The target was an AraC-type arabinose-binding/dimerisation domain-containing protein from Burkholderiales.

Target sequence: MIDLKIKHHFSGREYAKEMTLPARHYAETHSHNFDHLSILARGTVTVTIDGVEEMHVGPTCITIRAGQVHHIEALTDSVWFCVHAHEGTDPDKVDSVLIKEA

Starting nanobody, numbered sequentially along the chain: QVQLVESGGGLVQPGGSLRLSCAASGFTFSDYSMNWVRQPPGKGLEWVSGIYYLTDFQTYADSVEGRFTIIRDNDKKMVYLQMTSLKTEDTAVYYCAREDREFKGVGWIELQVEGQGTQVTVSS

Predicted complex (target, then binder):
Amino acid sequence: MIDLKIKHHFSGREYAKEMTLPARHYAETHSHNFDHLSILARGTVTVTIDGVEEMHVGPTCITIRAGQVHHIEALTDSVWFCVHAHEGTDPDKVDSVLIKEA
Amino acid sequence: QVQLVESGGGLVQPGGSLRLSCAASGFTFSDYSMNWVRQPPGKGLEWVSGIYYLTDFQTYADSVEGRFTIIRDNDKKMVYLQMTSLKTEDTAVYYCAREDREFKGVGWIELQVEGQGTQVTVSS
């Protein structure tokens, strides 16, 4: 299992989850209860959302709608942020609020 | 049956050029990203170059960037590797590979090597 080097950033009003995805690796992401922004800070990836695949070259920002599942494939070394409106500051609890249960 | 047939290898002096070819059949070629990998003598497989199927975005290993060019032709179902400025360390059996598109969770992208490869030998 690869290490995404997850870092959690809290402002008190926003939460950003930072992930590092090495070239020639992929990740499926969870669907979420709320719309959020995903920022490709560096690198080139493909993103598949509801079966529609597109290439993105960072830096760029993508809106992910609530309930959407997406798949990310890194064509080059990439850094990705998922940014959410969130007032909590506990990294152990943030996923339980944001991630949609199946 | 997925088939990948490599050709174009040979003996060449340092600084020389070669163009490798890969003929693909048995699958919808235009739906798959394609790659070249190589196996140097006494070593495992190492990734050389890739080309993304939707946009033809090209990627290269650091050791070959600027010297090799990956090219695809969807009409002919061909992938090529144009090699220039060849070095003795480029000596290897070269294979083309199809990317595996079945993903679950987080992982590396698996490459499907099907052919016999083509030998490239760079020596004085």
């Amino acid at each position: 299992m690869i290490d995404l080097k997850i870092k959690h950033h809290f402002s008190g009003r926003e939460y950003a989850k930072e992930m590092t995805l090495p070239a020639r690796h992929y990740a499926e992401t969870h669907s979420h209860n709320f719309d959020h922004l995903s920022i490709l800070a560096r690198g080139t990836v493909t993103v598949t959302i509801d079966g529609v695949e597109e290439m993105h070259v960072g830096p760029t920002c993508i809106t992910i709608r609530a309930g959407q599942v997406h798949h990310i494939e890194a064509l080059t070394d990439s850094v990705w942020f998922c940014v959410h409106a969130h007032e909590g500051t506990d990294p152990d609890k943030v996923d339980s609020v944001l991630i949609k249960e199946a | 049956q997925v088939q990948l047939v490599e050709s174009g290898g040979g003996l060449v002096q340092p600084g020389g050029s070669l163009r490798l070819s890969c003929a693909a059949s048995g699958f919808t070629f235009s739906d798959y990203s394609m790659n070249w990998v190589r196996q140097p003598p006494g070593k495992g497989l190492e990734w050389v170059s890739g080309i993304y199927y939707l946009t033809d975005f090209q990627t290269y290993a650091d050791s070959v960037e600027g010297r090799f060019t990956i090219i695809r032709d969807n009409d002919k179902k061909m992938v090529y590797l144009q090699m220039t400025s060849l070095k003795t360390e480029d000596t290897a059996v070269y294979y083309c590979a199809r990317e595996d598109r079945e993903f679950k969770g987080v992982g590396w992208i698996e490459l499907q090597v099907e052919g016999q490869g083509t030998q490239v030998t760079v020596s004085s």

Every structure and binding outcome here was predicted by computation rather than measured.

## Round 1: L54->R

Once L54->R was introduced, the starting nanobody, the first incumbent, became a weaker predicted binder. Its L54 had packed on target E53. Arginine might seem a natural partner for that glutamate, but the variant could not be placed reliably, leaving no evidence of a salt bridge.

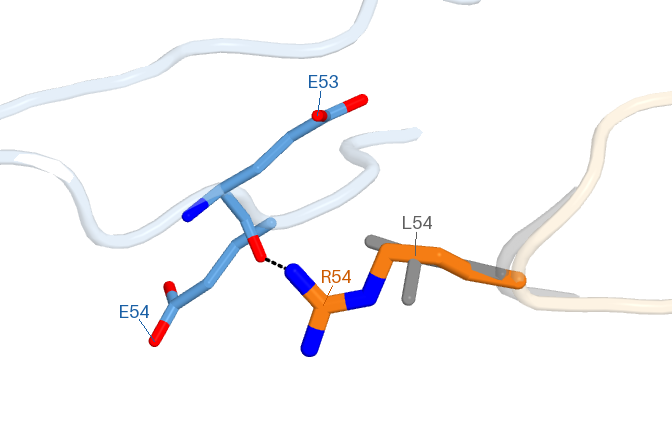
L54->R near target E53 and E54, with the old side chain gray, the new one orange and target residues blue. Dashes in these pictures mark polar contacts in a single prediction; the text counts only contacts that most of the models share.

## Round 2: T55->L

The binder carrying T55->L underperformed the incumbent in predicted binding. T55 had rested against target M55. Leucine generally suits a methionine neighbour, but the modelled complex was uncertain, and its extra bulk may have fitted poorly.

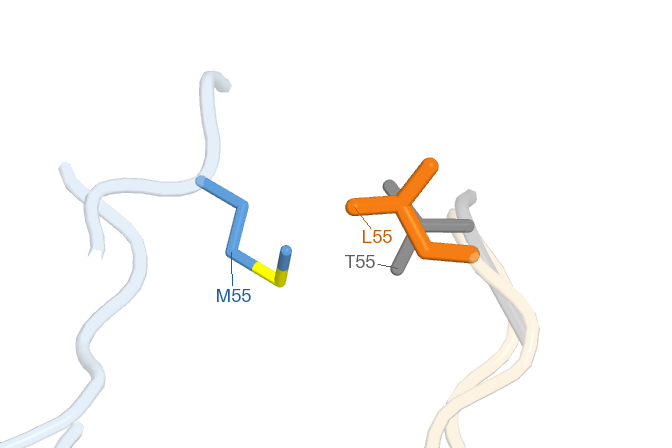
T55->L beside target M55.

## Round 3: G107->D

Grafting G107->D onto the incumbent greatly loosened its predicted grip. G107 had shared a backbone-to-backbone hydrogen bond with target Y26. No dependable arrangement emerged for aspartate, whose charged side chain may have obstructed that close approach.

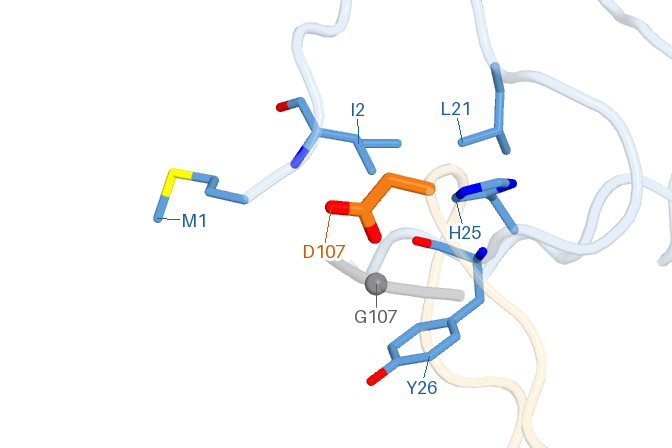
G107->D, laid onto the earlier design's pose, with target M1, I2, L21, H25 and Y26.

## Round 4: R101->H

With R101->H in place, predicted binding weakened. R101 had formed a salt bridge with target E53. Histidine is shorter and mostly uncharged, so it probably could not replace that pairing, although its contacts remained unresolved.

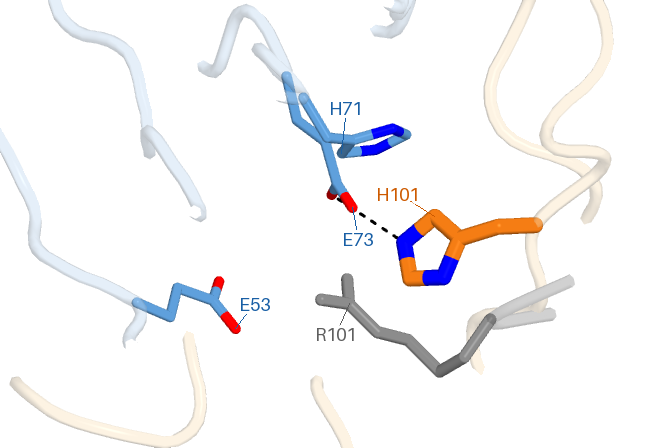
R101->H with target E53, H71 and E73.

## Round 5: G107->P

The G107->P variant fell far behind the incumbent in predicted binding. Its placement was unreliable, but proline restricts the backbone and lacks an amide hydrogen, and either feature could have disrupted the bond to target Y26.

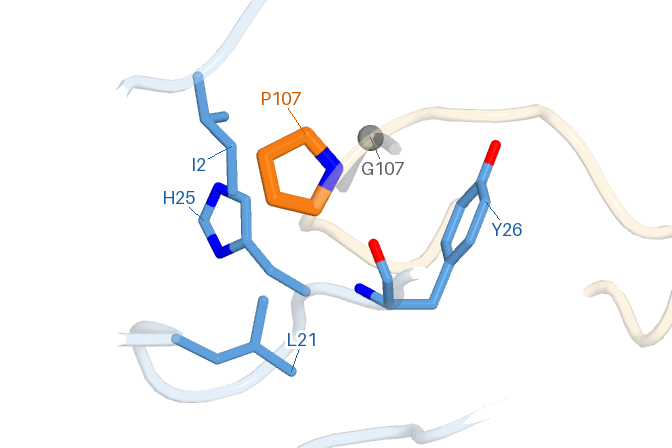
G107->P, superimposed on the earlier design's pose, with target I2, L21, H25 and Y26.

## Round 6: Y52->K

Adding Y52->K loosened the incumbent's modelled hold. Y52 had packed against target T46, E53, M55 and L75 and hydrogen-bonded to E53. Lysine found no convincing position; its flexible chain was probably a poor substitute for a broad ring, despite the nearby negative charge.

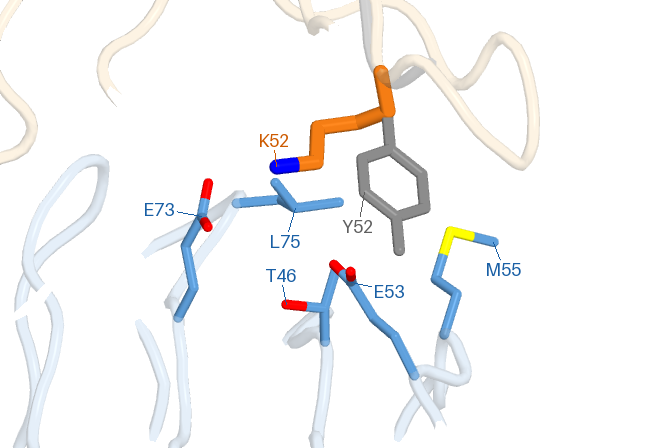
Y52->K, laid onto the earlier design's pose, with target T46, E53, M55, E73 and L75.

## Round 7: G107->Y

Once G107->Y was introduced, the nanobody was predicted to bind more weakly. The model left the fate of the bond to target Y26 unclear. Tyrosine cost less than aspartate or proline, so size alone could not explain the preference for glycine.

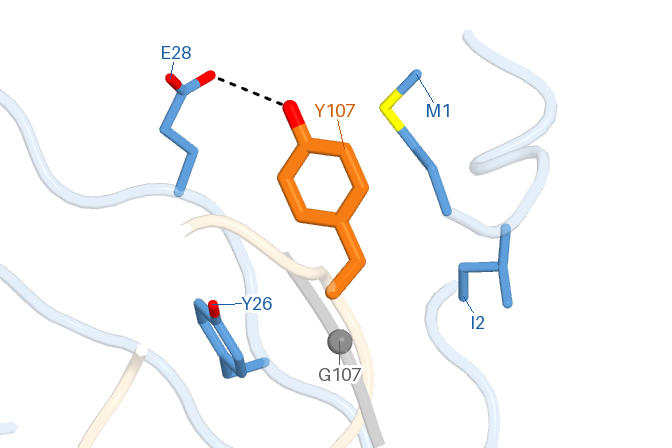
G107->Y with target M1, I2, Y26 and E28.

## Round 8: I109->W

The binder carrying I109->W greatly underperformed the incumbent in computed binding. I109 had made a backbone hydrogen bond with target R24 and packed on R24, H25 and E73. Tryptophan yielded no trustworthy complex, perhaps because its large ring kept the backbones apart.

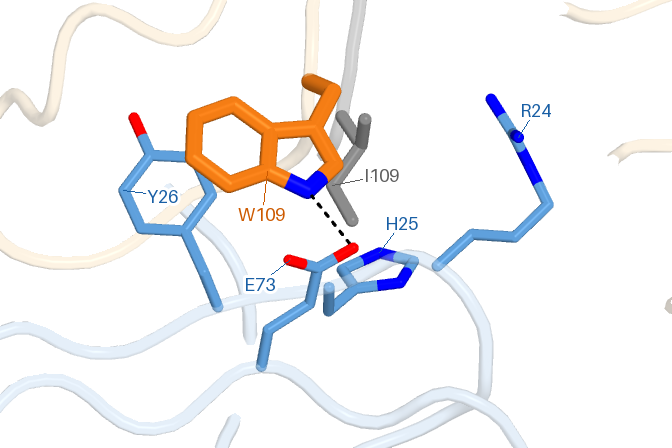
I109->W with target R24, H25, Y26 and E73.

## Round 9: F103->Y

Grafting F103->Y onto the incumbent left its predicted grip about the same. Both rings packed on target Y26 and H71, and the added hydroxyl apparently contributed little. The mutation was not kept.

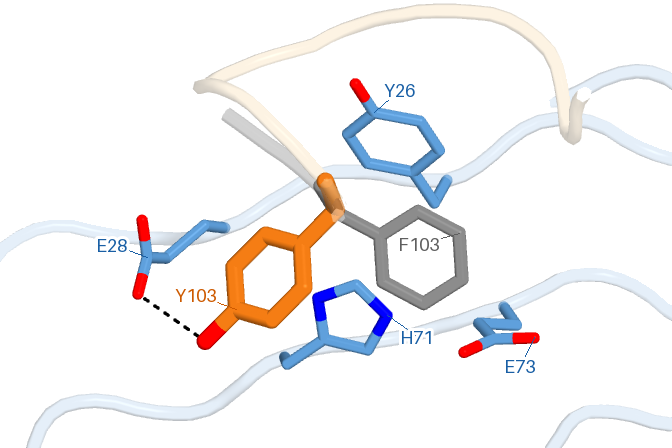
F103->Y with target Y26, E28, H71 and E73.

## Round 10: Y52->L, R101->K and G107->Y

Once Y52->L, R101->K and G107->Y were introduced together, predicted binding became far weaker. The original residues had supplied broad packing, a salt bridge to target E53 and a backbone bond to target Y26, respectively; the new contacts could not be established. G107->Y alone had cost less, suggesting that one or both companions deepened the loss.

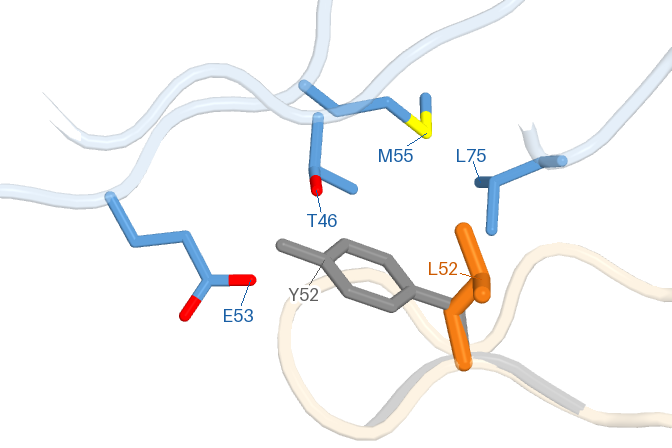
Y52->L, with the variant laid onto the earlier design's pose, among target T46, E53, M55 and L75.

## Round 11: Y53->V

The Y53->V variant trailed the incumbent in predicted binding. Binder Y53 had both packed on target E53 and hydrogen-bonded to it. The new geometry was uncertain, but valine's short, nonpolar side chain cannot make that bond, a plausible reason for the decline.

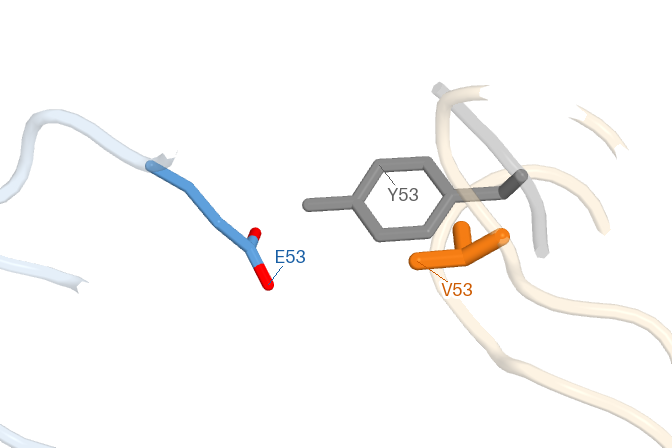
Y53->V beside target E53.

## Round 12: T55->S

Adding T55->S weakened the incumbent's predicted hold. Serine lacks threonine's methyl group, which may have supported packing on target M55, though no reliable structure confirmed this. Since leucine had also lost, the position seemed sensitive to both size and shape.

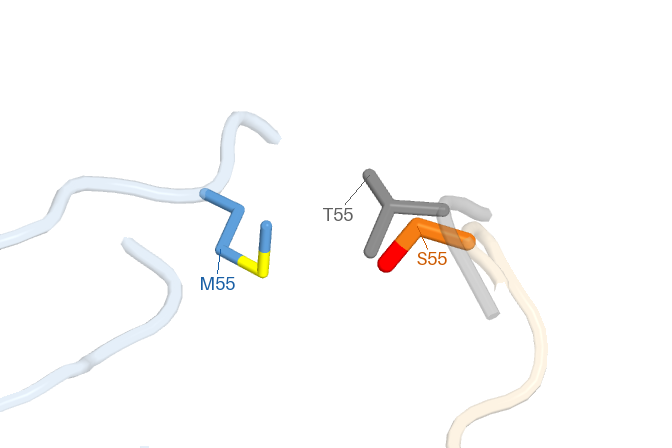
T55->S beside target M55.

## Round 13: F103->K

Once F103->K was introduced, the nanobody became a tighter predicted binder and the new incumbent. Lysine preserved the packing on target Y26 and H71 and added a salt bridge with target E73. Its hydrocarbon stem apparently stood in for the ring, while its tip supplied a charge that phenylalanine and tyrosine lacked.

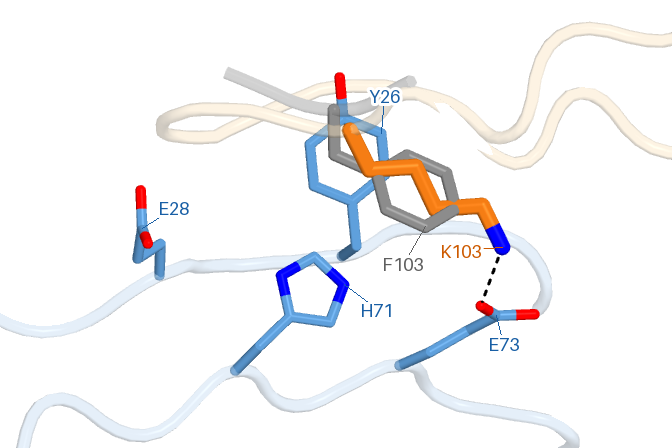
F103->K with target Y26, E28, H71 and E73.

## Round 14: I109->V

The binder carrying I109->V outperformed the incumbent in predicted binding, and V109 was carried forward with K103. Valine kept the backbone bond to target R24 and the packing on R24 and E73, while binder K103 gained packing on E73. A smaller side chain may have let this region settle closer, consistent with tryptophan's large loss.

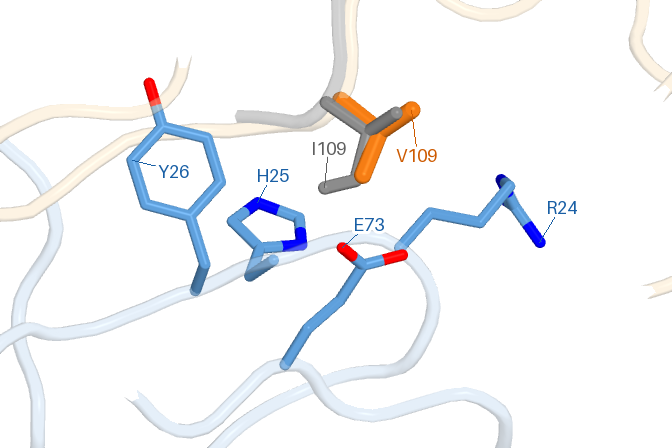
I109->V with target R24, H25, Y26 and E73.

## Round 15: K103->Y, W108->E and Q112->E

Grafting K103->Y, W108->E and Q112->E onto the incumbent left its predicted grip essentially unchanged, so the set was not adopted. Y103 still packed on target Y26 and H71, but traded lysine's salt bridge and packing with E73 for hydrogen bonds to H71 and E73. E108 lay against target H25 as tryptophan had, and position 112 made no lasting contact in either form. Gains and losses may have cancelled.

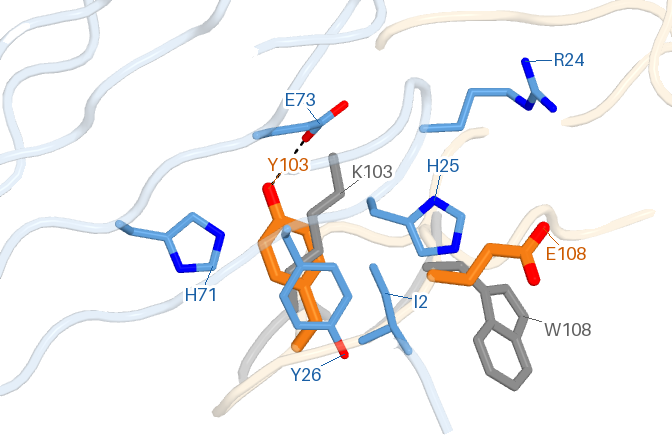
K103->Y and W108->E with target I2, R24, H25, Y26, H71 and E73.

## Round 16: T55->W

With T55->W in place, the nanobody became a much weaker predicted binder. Threonine's contact with target M55 gave way to a poorly defined complex. Tryptophan was the largest and most costly replacement tried here, suggesting limited room.

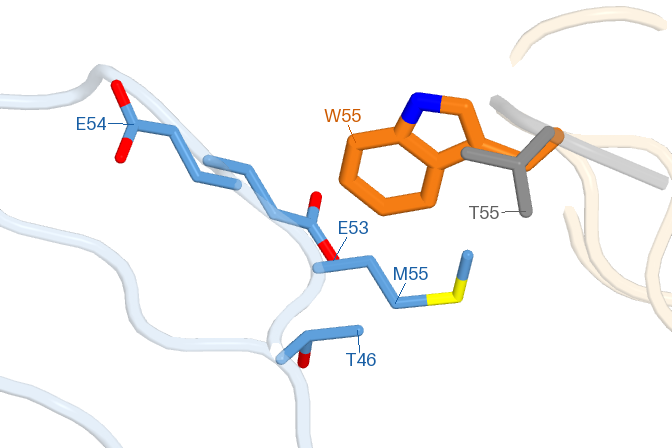
T55->W with target T46, E53, E54 and M55.

## Round 17: E102->W

The E102->W variant underperformed the incumbent in modelled binding. E102 had only grazed target Y26, and tryptophan made no consistent contact with the target. The contacts did not explain the loss.

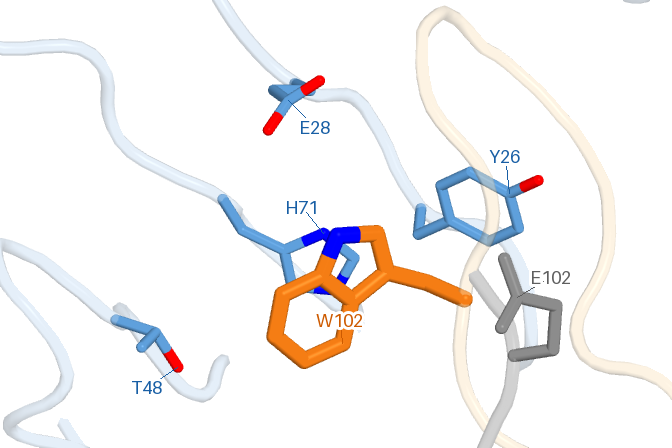
E102->W with target Y26, E28, T48 and H71.

## Round 18: Q58->P, V106->S and W108->E

Grafting Q58->P, V106->S and W108->E onto the incumbent improved its predicted grip, and all three were kept. E108 retained packing on target H25 and gained a salt bridge with target R24. S106 still touched target A27 but gave up valine's contacts with I2 and L4, while position 58 had no stable contact before or after. The salt bridge plausibly helped, but no mutation was tested alone, and E108 had not formed it in round 15.

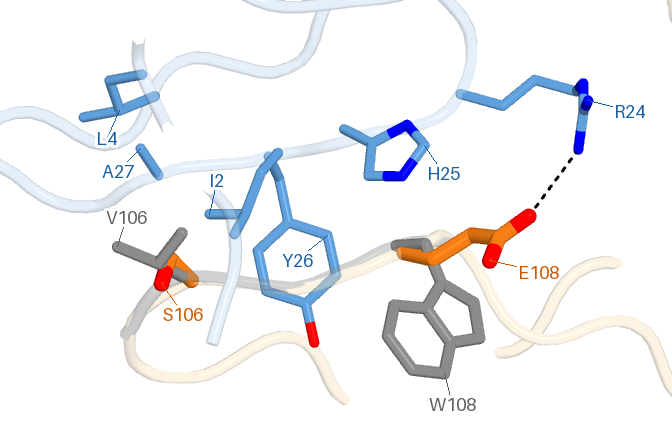
V106->S and W108->E with target I2, L4, R24, H25, Y26 and A27.

## The final design

The best design in the series carried Q58->P, F103->K, V106->S, W108->E and I109->V. It ranked far above the start in predicted binding, with an interface modelled at moderate confidence.

Final sequence: QVQLVESGGGLVQPGGSLRLSCAASGFTFSDYSMNWVRQPPGKGLEWVSGIYYLTDFPTYADSVEGRFTIIRDNDKKMVYLQMTSLKTEDTAVYYCAREDREKKGSGEVELQVEGQGTQVTVSS

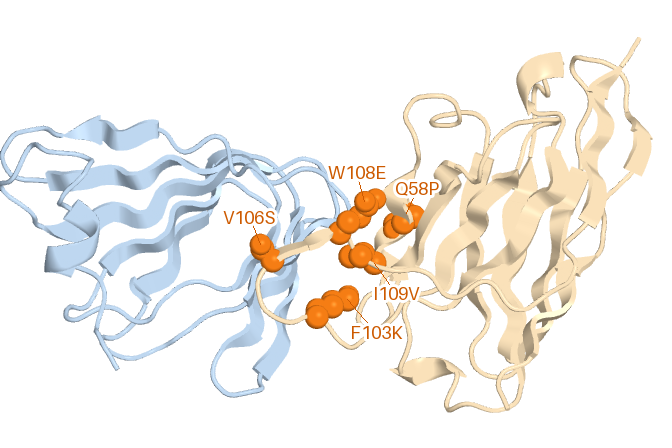
The whole final complex, with the target pale blue, the binder pale orange and side chains that differ from the start as orange spheres.

The predictions favored a binder loop that paired its backbone with a target strand: G105 with target E28, G107 with Y26 and V109 with R24. Glycine beat every alternative tried at 107, and compact valine did best at 109. Around that pairing, the best design placed complementary charges, K103 against target E73 and E108 against target R24, though only the lysine's benefit was isolated.

On a second patch, the predictions favored tyrosines at binder positions 52 and 53, hydrogen-bonded to target E53, with leucine at 54 and threonine at 55 for packing. Arginine was preferred to histidine at 101, although its salt bridge was absent from the final model. Binder W47 lay on target R24, and F57 on target T44, M55, L75 and T76, but neither was varied.

The changes to avoid were replacing G107, adding bulk at 55 or 109, trimming T55 to serine and putting tryptophan at 102. Nor was a nearby opposite charge enough: positive residues at 52 and 54 lowered predicted binding, whereas the favored lysine at 103 added its salt bridge while still packing against the target.